Mutating a nanobody against a BrnT family toxin

The target is a bacterial BrnT family toxin: MRIRWHEPKRQQVLSQRQIDVAQLDELFELPYIEDQRNDDPEQYRVIGFAGGRLVSFIIEYREDQFGDFVWVVTAWHATLQEQRAYEREVY

The starting nanobody, numbered sequentially rather than by an antibody scheme, is: QLQLVESGGGLVQAGGSMRLSCAASGSILVFQMGWHRQAPGKQRELVAAISGGFTNYDDSVKGRFTISRDNTKNTVYLQMNSLKVEDTAVYYCARRIPGTREYGYWGQGTQVTVSS

A model of the two together, with the target as the first chain:
Amino acid sequence: MRIRWHEPKRQQVLSQRQIDVAQLDELFELPYIEDQRNDDPEQYRVIGFAGGRLVSFIIEYREDQFGDFVWVVTAWHATLQEQRAYEREVY
Amino acid sequence: QLQLVESGGGLVQAGGSMRLSCAASGSILVFQMGWHRQAPGKQRELVAAISGGFTNYDDSVKGRFTISRDNTKNTVYLQMNSLKVEDTAVYYCARRIPGTREYGYWGQGTQVTVSS
């Protein structure tokens, strides 16, 4: 699975929130929920475990000359409402 | 490996109802699932999808079909009401391939035949 990001944004999220957006691949190997957050540009929120914590990512499904990849926009630790939503769908 | 097994198909008269089931083997939960159908001589088409508590339907089945899931049974259902002859097809369930918008892990399919 190809996952890409804007490196200055990755460093910002890592320093401010202690989340490495590169860990999104761990989320896809475990139970997660996904909903569409925006139509234009088309963006999705995925909520699941990465780095041992429940995390929310904003992603885009993109394509280049080498095929499909996931673009990571940002991430934050799951809010209380997001944690409750995860527990209702995964439990 | 993940396996999906469809059941519940059969013969039904137009105007009737039928419920299909898609059971997943193993420990993988069924969060991002879709029901597809393929009529003779036609391409396989997405009929209904469920993802993160959201559902989406093809226009031809809106108001007649309902997709749902039961986490405790690791099973996805398709409730089909007000069936029409044009709903005749082999129905397949599939799971979203993580990190893509594509479906994979296809089941064997279950035949639905609607007679007039």
């Amino acid at each position: 699975m190809r996952i890409r990001w804007h490196e200055p944004k990755r460093q910002q999220v890592l320093s401010q929130r202690q989340i490495d957006v590169a860990q999104l691949d761990e989320l896809f190997e475990l139970p997660y929920i996904e909903d569409q957050r925006n139509d234009d540009p088309e963006q999705y929120r995925v909520i699941g475990f990465a780095g041992g914590r429940l995390v929310s990512f904003i992603i885009e499904y993109r394509e280049d000359q080498f095929g499909d990849f996931v673009w990571v926009v940002t991430a934050w630790h799951a809010t209380l409402q997001e944690q409750r939503a995860y527990e209702r769908e995964v439990y | 490996q993940l396996q999906l097994v469809e059941s519940g198909g059969g013969l039904v008269q137009a105007g009737g109802s039928m419920r299909l089931s898609c059971a997943a083997s193993g420990s993988i939960l069924v969060f991002q699932m879709g029901w597809h159908r393929q009529a003779p001589g036609k391409q396989r088409e997405l009929v209904a999808a469920i993802s993160g508590g959201f559902t989406n339907y093809d226009d031809s089945v809106k108001g007649r079909f309902t997709i749902s899931r039961d986490n405790t049974k690791n099973t996805v259902y398709l409730q089909m009401n007000s069936l029409k002859v044009e709903d005749t097809a082999v129905y397949y369930c599939a799971r979203r391939i993580p990190g893509t918008r594509e479906y994979g892990y296809w089941g064997q399919g279950t035949q639905v035949t609607v007679s007039s």

All structures and binding changes described here are computational predictions, not experimental observations.

The first trial makes S51R in CDR2, and the complex is predicted to be less stable. Serine hydrogen-bonds to the backbone of target E34, on a strand, whereas the arginine variant cannot be placed reliably. A long side chain probably fits poorly so close to the target's main chain. The starting design remains the parent, the best design so far, on which the next mutation is made.

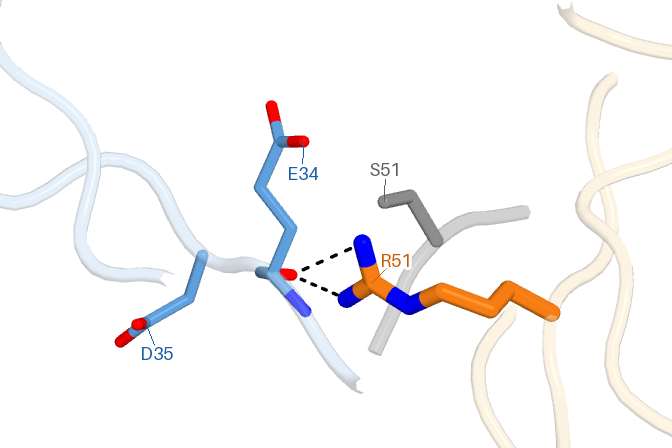
S51R near target E34 and D35, with the old side chain gray, the new one orange and target residues blue. These views use one predicted model apiece and draw its polar contacts as dashes; some don't hold up in repeat predictions, and the text doesn't count them.

With G53P, also in CDR2, the nanobody is predicted to associate more readily than the parent. Glycine only grazes target E89, on a helix. Proline rests against it, and binder F54 gains contact with target I33. The ring plausibly fills a gap while stiffening the loop. G53P is carried forward.

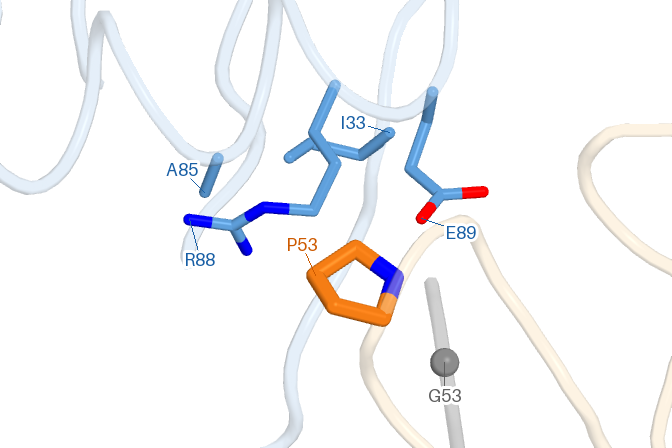
G53P near target I33, A85, R88 and E89.

For S51T, the computed verdict is a greatly impaired binder. In the parent, serine both lies against target E34 and bonds to its backbone. Threonine retains a hydroxyl but yields no dependable pose, suggesting that its extra methyl group has no room.

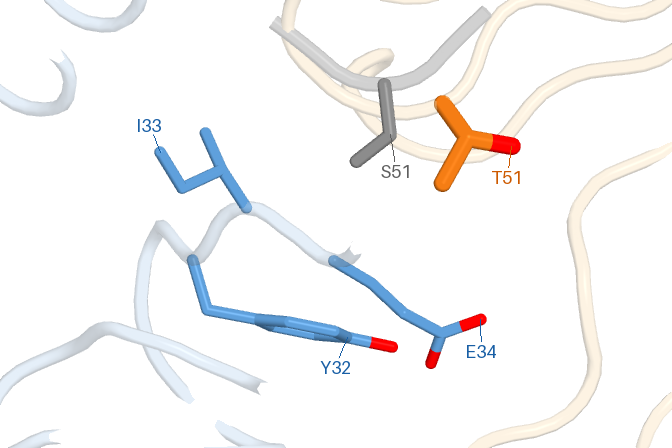
S51T near target Y32, I33 and E34.

The S51N variant shows far poorer predicted binding. Asparagine keeps the backbone bond to target E34 and also touches target I33. Binder F31 and P53 gain contacts, while binder F54 loses its contact with I33. These changes do not readily explain so large a loss.

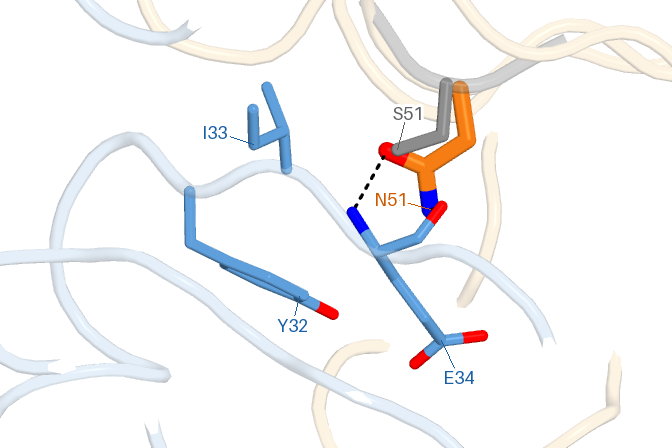
S51N near target Y32, I33 and E34.

If the binder acquires P53H, the complex is expected to be much less stable. Histidine still lies against target E89 and adds hydrogen bonds to target R88 and E89, so the contacts alone would suggest a gain. Proline's compact shape or backbone restraint may be worth more than the new bonds.

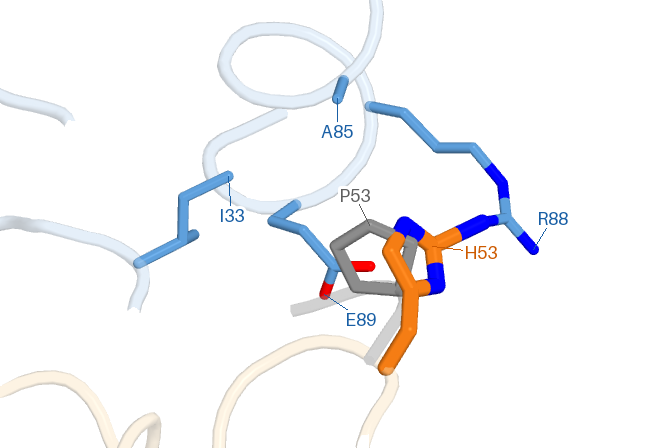
P53H near target I33, A85, R88 and E89.

Carrying F54V in CDR2, the nanobody is modelled as associating less readily than the parent. Phenylalanine spreads across target I33, E34 and D35, but valine scarcely reaches the latter two. Being hydrophobic is apparently not enough without the ring's breadth and reach.

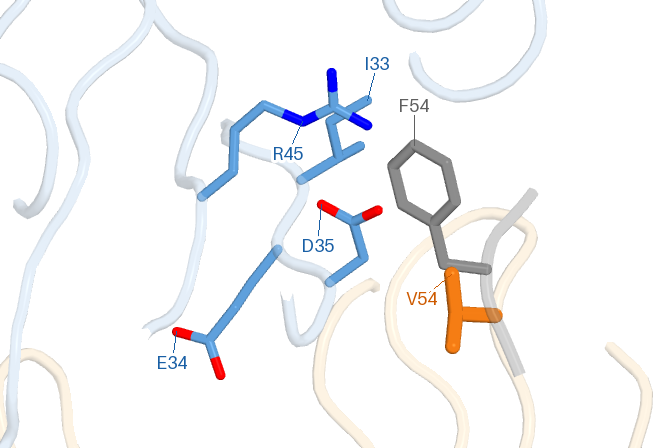
F54V near target I33, E34, D35 and R45.

Q32H, in CDR1, gives a binder predicted to be impaired. Glutamine sits against target Y32 and hydrogen-bonds to its backbone. Histidine contacts target E34 instead, and binder R96 loses its hydrogen bond to target Y61. The rigid ring probably cannot reproduce the geometry of the flexible amide.

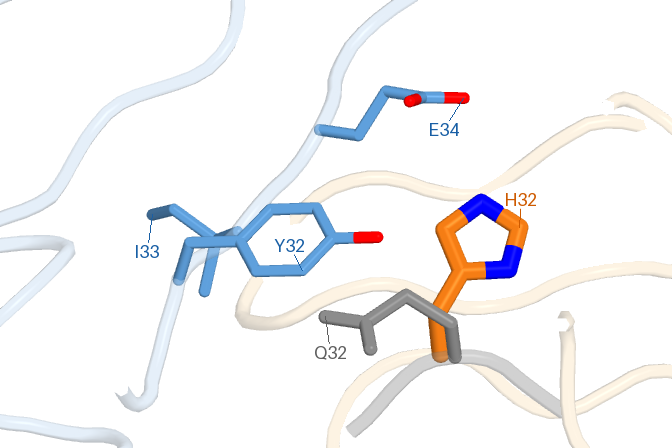
Q32H near target Y32, I33 and E34.

The CDR3 variant G99S shows far poorer computed binding. Glycine lightly brushes target M1, F28, Y32, Y61 and V70, and with serine the binding mode becomes uncertain. Faint contacts with so many neighbours may mark a space too tight for any side chain.

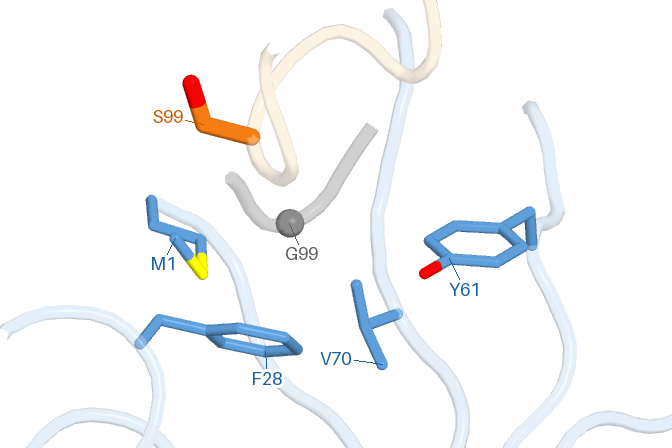
G99S, laid onto the earlier design's pose, near target M1, F28, Y61 and V70.

Assuming the binder takes on F54R, the modelled complex is much less stable. Arginine might seem suited to the acidic target residues E34 and D35, but no trustworthy arrangement emerges. As with valine, losing the aromatic face against the strand is a likely cost, and nearby target R45 could also repel the new charge.

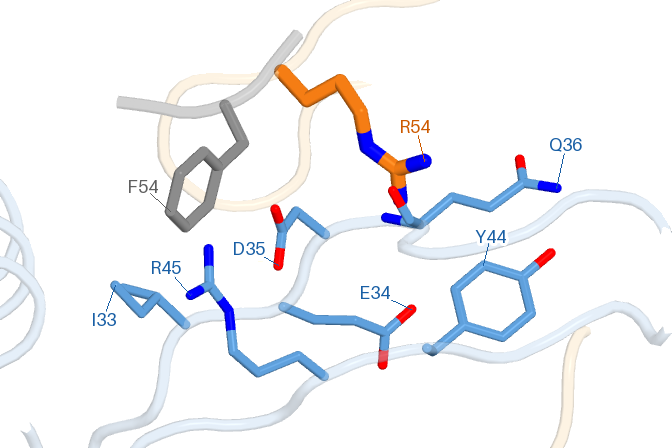
F54R near target I33, E34, D35, Q36, Y44 and R45.

The S51I variant is predicted to associate far less readily than the parent. Isoleucine has no hydroxyl to offer the backbone of target E34, and the variant's placement is unresolved. Like threonine, it branches close to the main chain, which may add crowding.

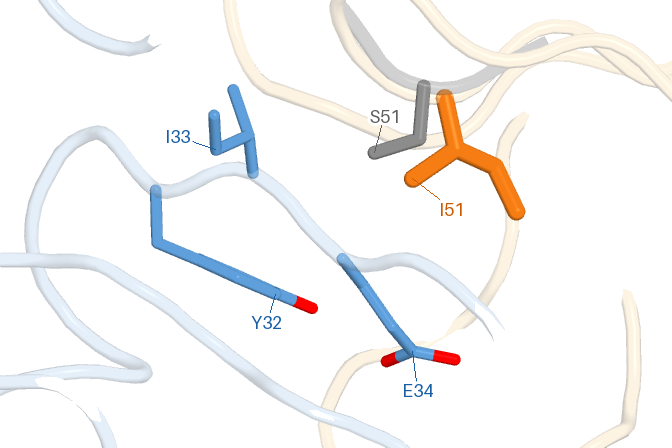
S51I near target Y32, I33 and E34.

For E102P in CDR3, the prediction is a severely impaired binder. Glutamate sits near the like charge of target D68, yet replacing it leaves no convincing pose. Proline restricts the backbone and removes its amide hydrogen, which may disturb the loop enough to outweigh any relief from repulsion.

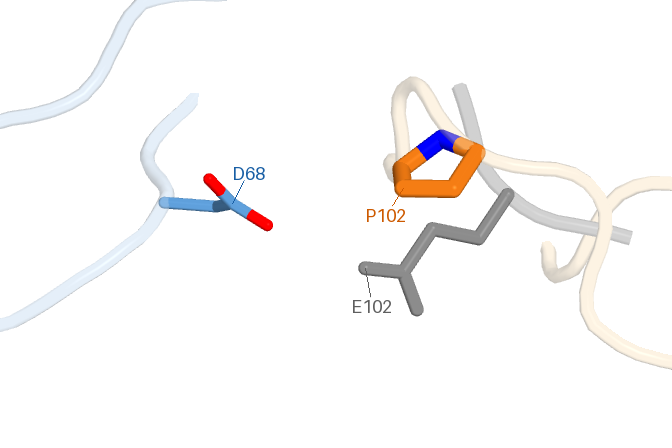
E102P near target D68.

The R96M variant, also in CDR3, shows poorer predicted binding. Arginine forms a salt bridge with target E34 and a hydrogen bond to target Y61, while neutral methionine merely skims E34. Binder R101 takes over the salt bridge, but binder Q32 and P98 lose their holds on target Y32 and F28, respectively. R96 thus seems to help position other parts of the interface.

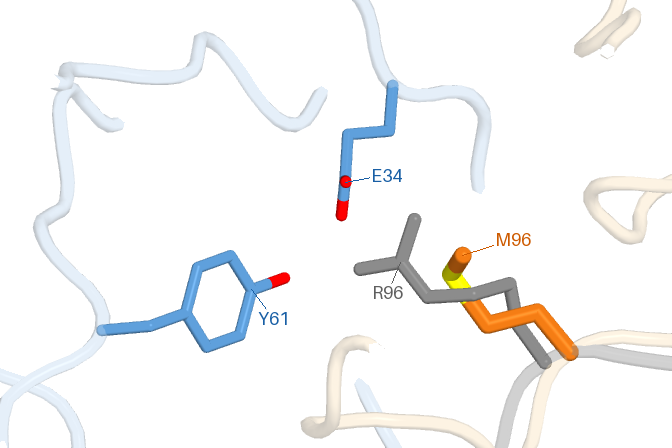
R96M near target E34 and Y61.

Should the binder acquire Q32W, the complex is expected to be much less stable. The amide that bonds to the backbone of target Y32 is gone, and the variant cannot be positioned with confidence. Together with histidine, tryptophan suggests that this site needs a slender polar side chain.

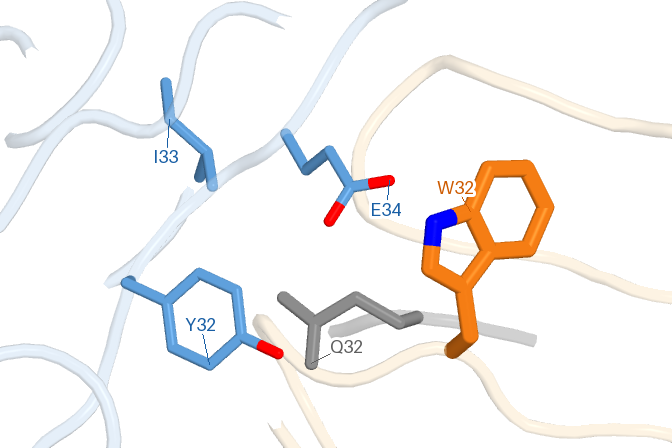
Q32W near target Y32, I33 and E34.

With S51A, the nanobody is computed to associate far less readily than the parent. Alanine removes only the hydroxyl that bonds to target E34, yet no reliable pose results. Small size is therefore insufficient: the position appears to need both serine's compactness and its hydrogen bond.

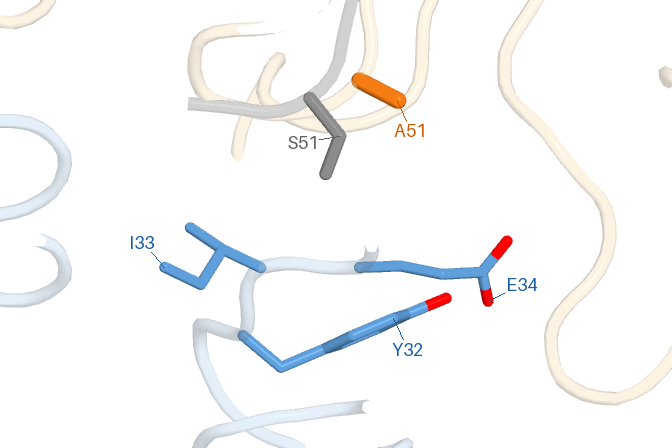
S51A near target Y32, I33 and E34.

For F31L in CDR1, the predicted verdict is an improved binder. Phenylalanine contacts target P31 and V90, whereas leucine contacts target P31 and E89. Binder L29 now covers V90, and binder P53 reaches target I33. The smaller hydrophobic side chain may let both loops settle more snugly. F31L joins G53P in the parent.

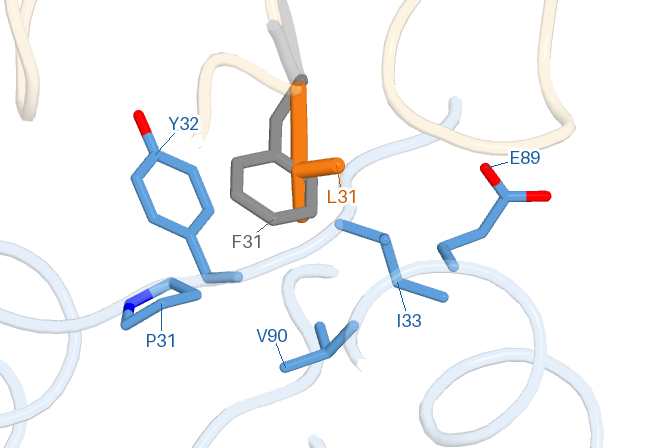
F31L near target P31, Y32, I33, E89 and V90.

The CDR3 variant T100V shows essentially unchanged predicted binding. Threonine makes only glancing contact with target Y61, and the similarly sized valine leans on target D68. A nonpolar group beside a carboxylate presumably offers little. The parent keeps threonine.

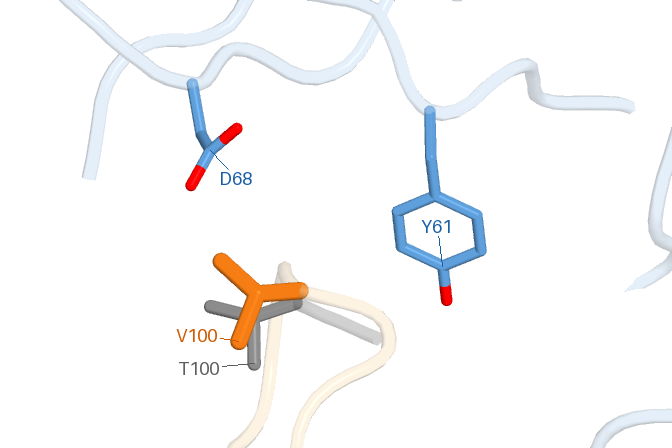
T100V near target Y61 and D68.

If G99S is made in the parent that now carries F31L, the complex is predicted to be much less stable. Glycine has the same light contacts as before, and serine again leaves the pose in doubt. The change in CDR1 does not appear to relax the constraint on CDR3, whether that is space or backbone shape.

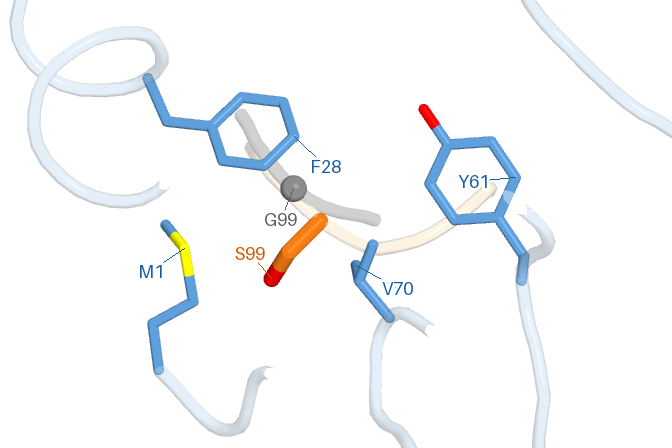
G99S near target M1, F28, Y61 and V70.

Bearing N56E in CDR2, the nanobody is expected to associate more readily than the parent. Both side chains only just reach target Q36, so the contacts do not explain the gain. A longer-range effect of the added negative charge is possible. N56E is carried forward.

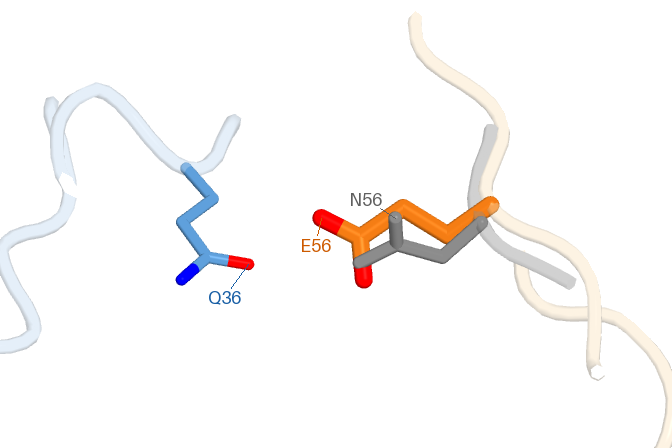
N56E near target Q36.

P53S yields a binder computed to be impaired. Serine hydrogen-bonds to target E89 through both backbone and side chain, but gives up proline's packing against target I33 and E89. Binder S51 and F54 also lose packing along the target strand. As with histidine, new hydrogen bonds seem not to replace proline's support for the loop.

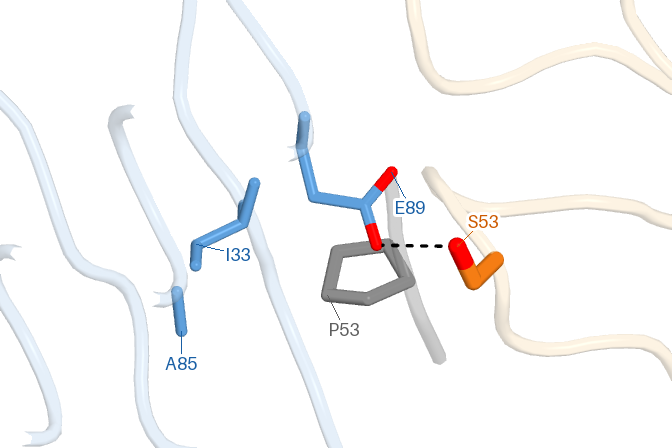
P53S near target I33, A85 and E89.

The best design overall combines F31L, G53P and N56E. It is predicted to bind far better than the start, and its interface is modelled with confidence. Its sequence is: QLQLVESGGGLVQAGGSMRLSCAASGSILVLQMGWHRQAPGKQRELVAAISGPFTEYDDSVKGRFTISRDNTKNTVYLQMNSLKVEDTAVYYCARRIPGTREYGYWGQGTQVTVSS

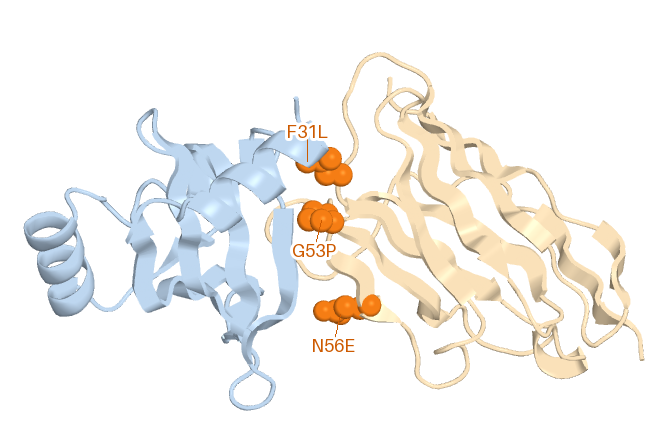
The whole final complex, with the target pale blue, the binder pale orange and the side chains that differ from the start as orange spheres.

Against this target, the predictions favor a binder that reaches the backbone of target Y32 and E34 with precisely sized polar side chains: glutamine at binder position 32 and serine at 51. They favor an aromatic F54 across the target strand, proline at 53 between strand and helix, and leucine over phenylalanine at 31, with L29 covering target V90. Binder R96 supplies a positive charge for target E34, and glutamate is preferred at 56 for reasons that remain unclear. Framework R69 and N71 hold target E89, while binder P98 and R101 rest on target F28 and Y61, though no trial tests these positions.

The predictions argue against enlarging S51 or removing its hydroxyl, placing rings at 32, giving up the ring at 54 or the charge at 96, adding a side chain to G99, or putting proline at 102. They favor close fit around the existing hydrogen bonds over extra polar contacts gained at the expense of that fit.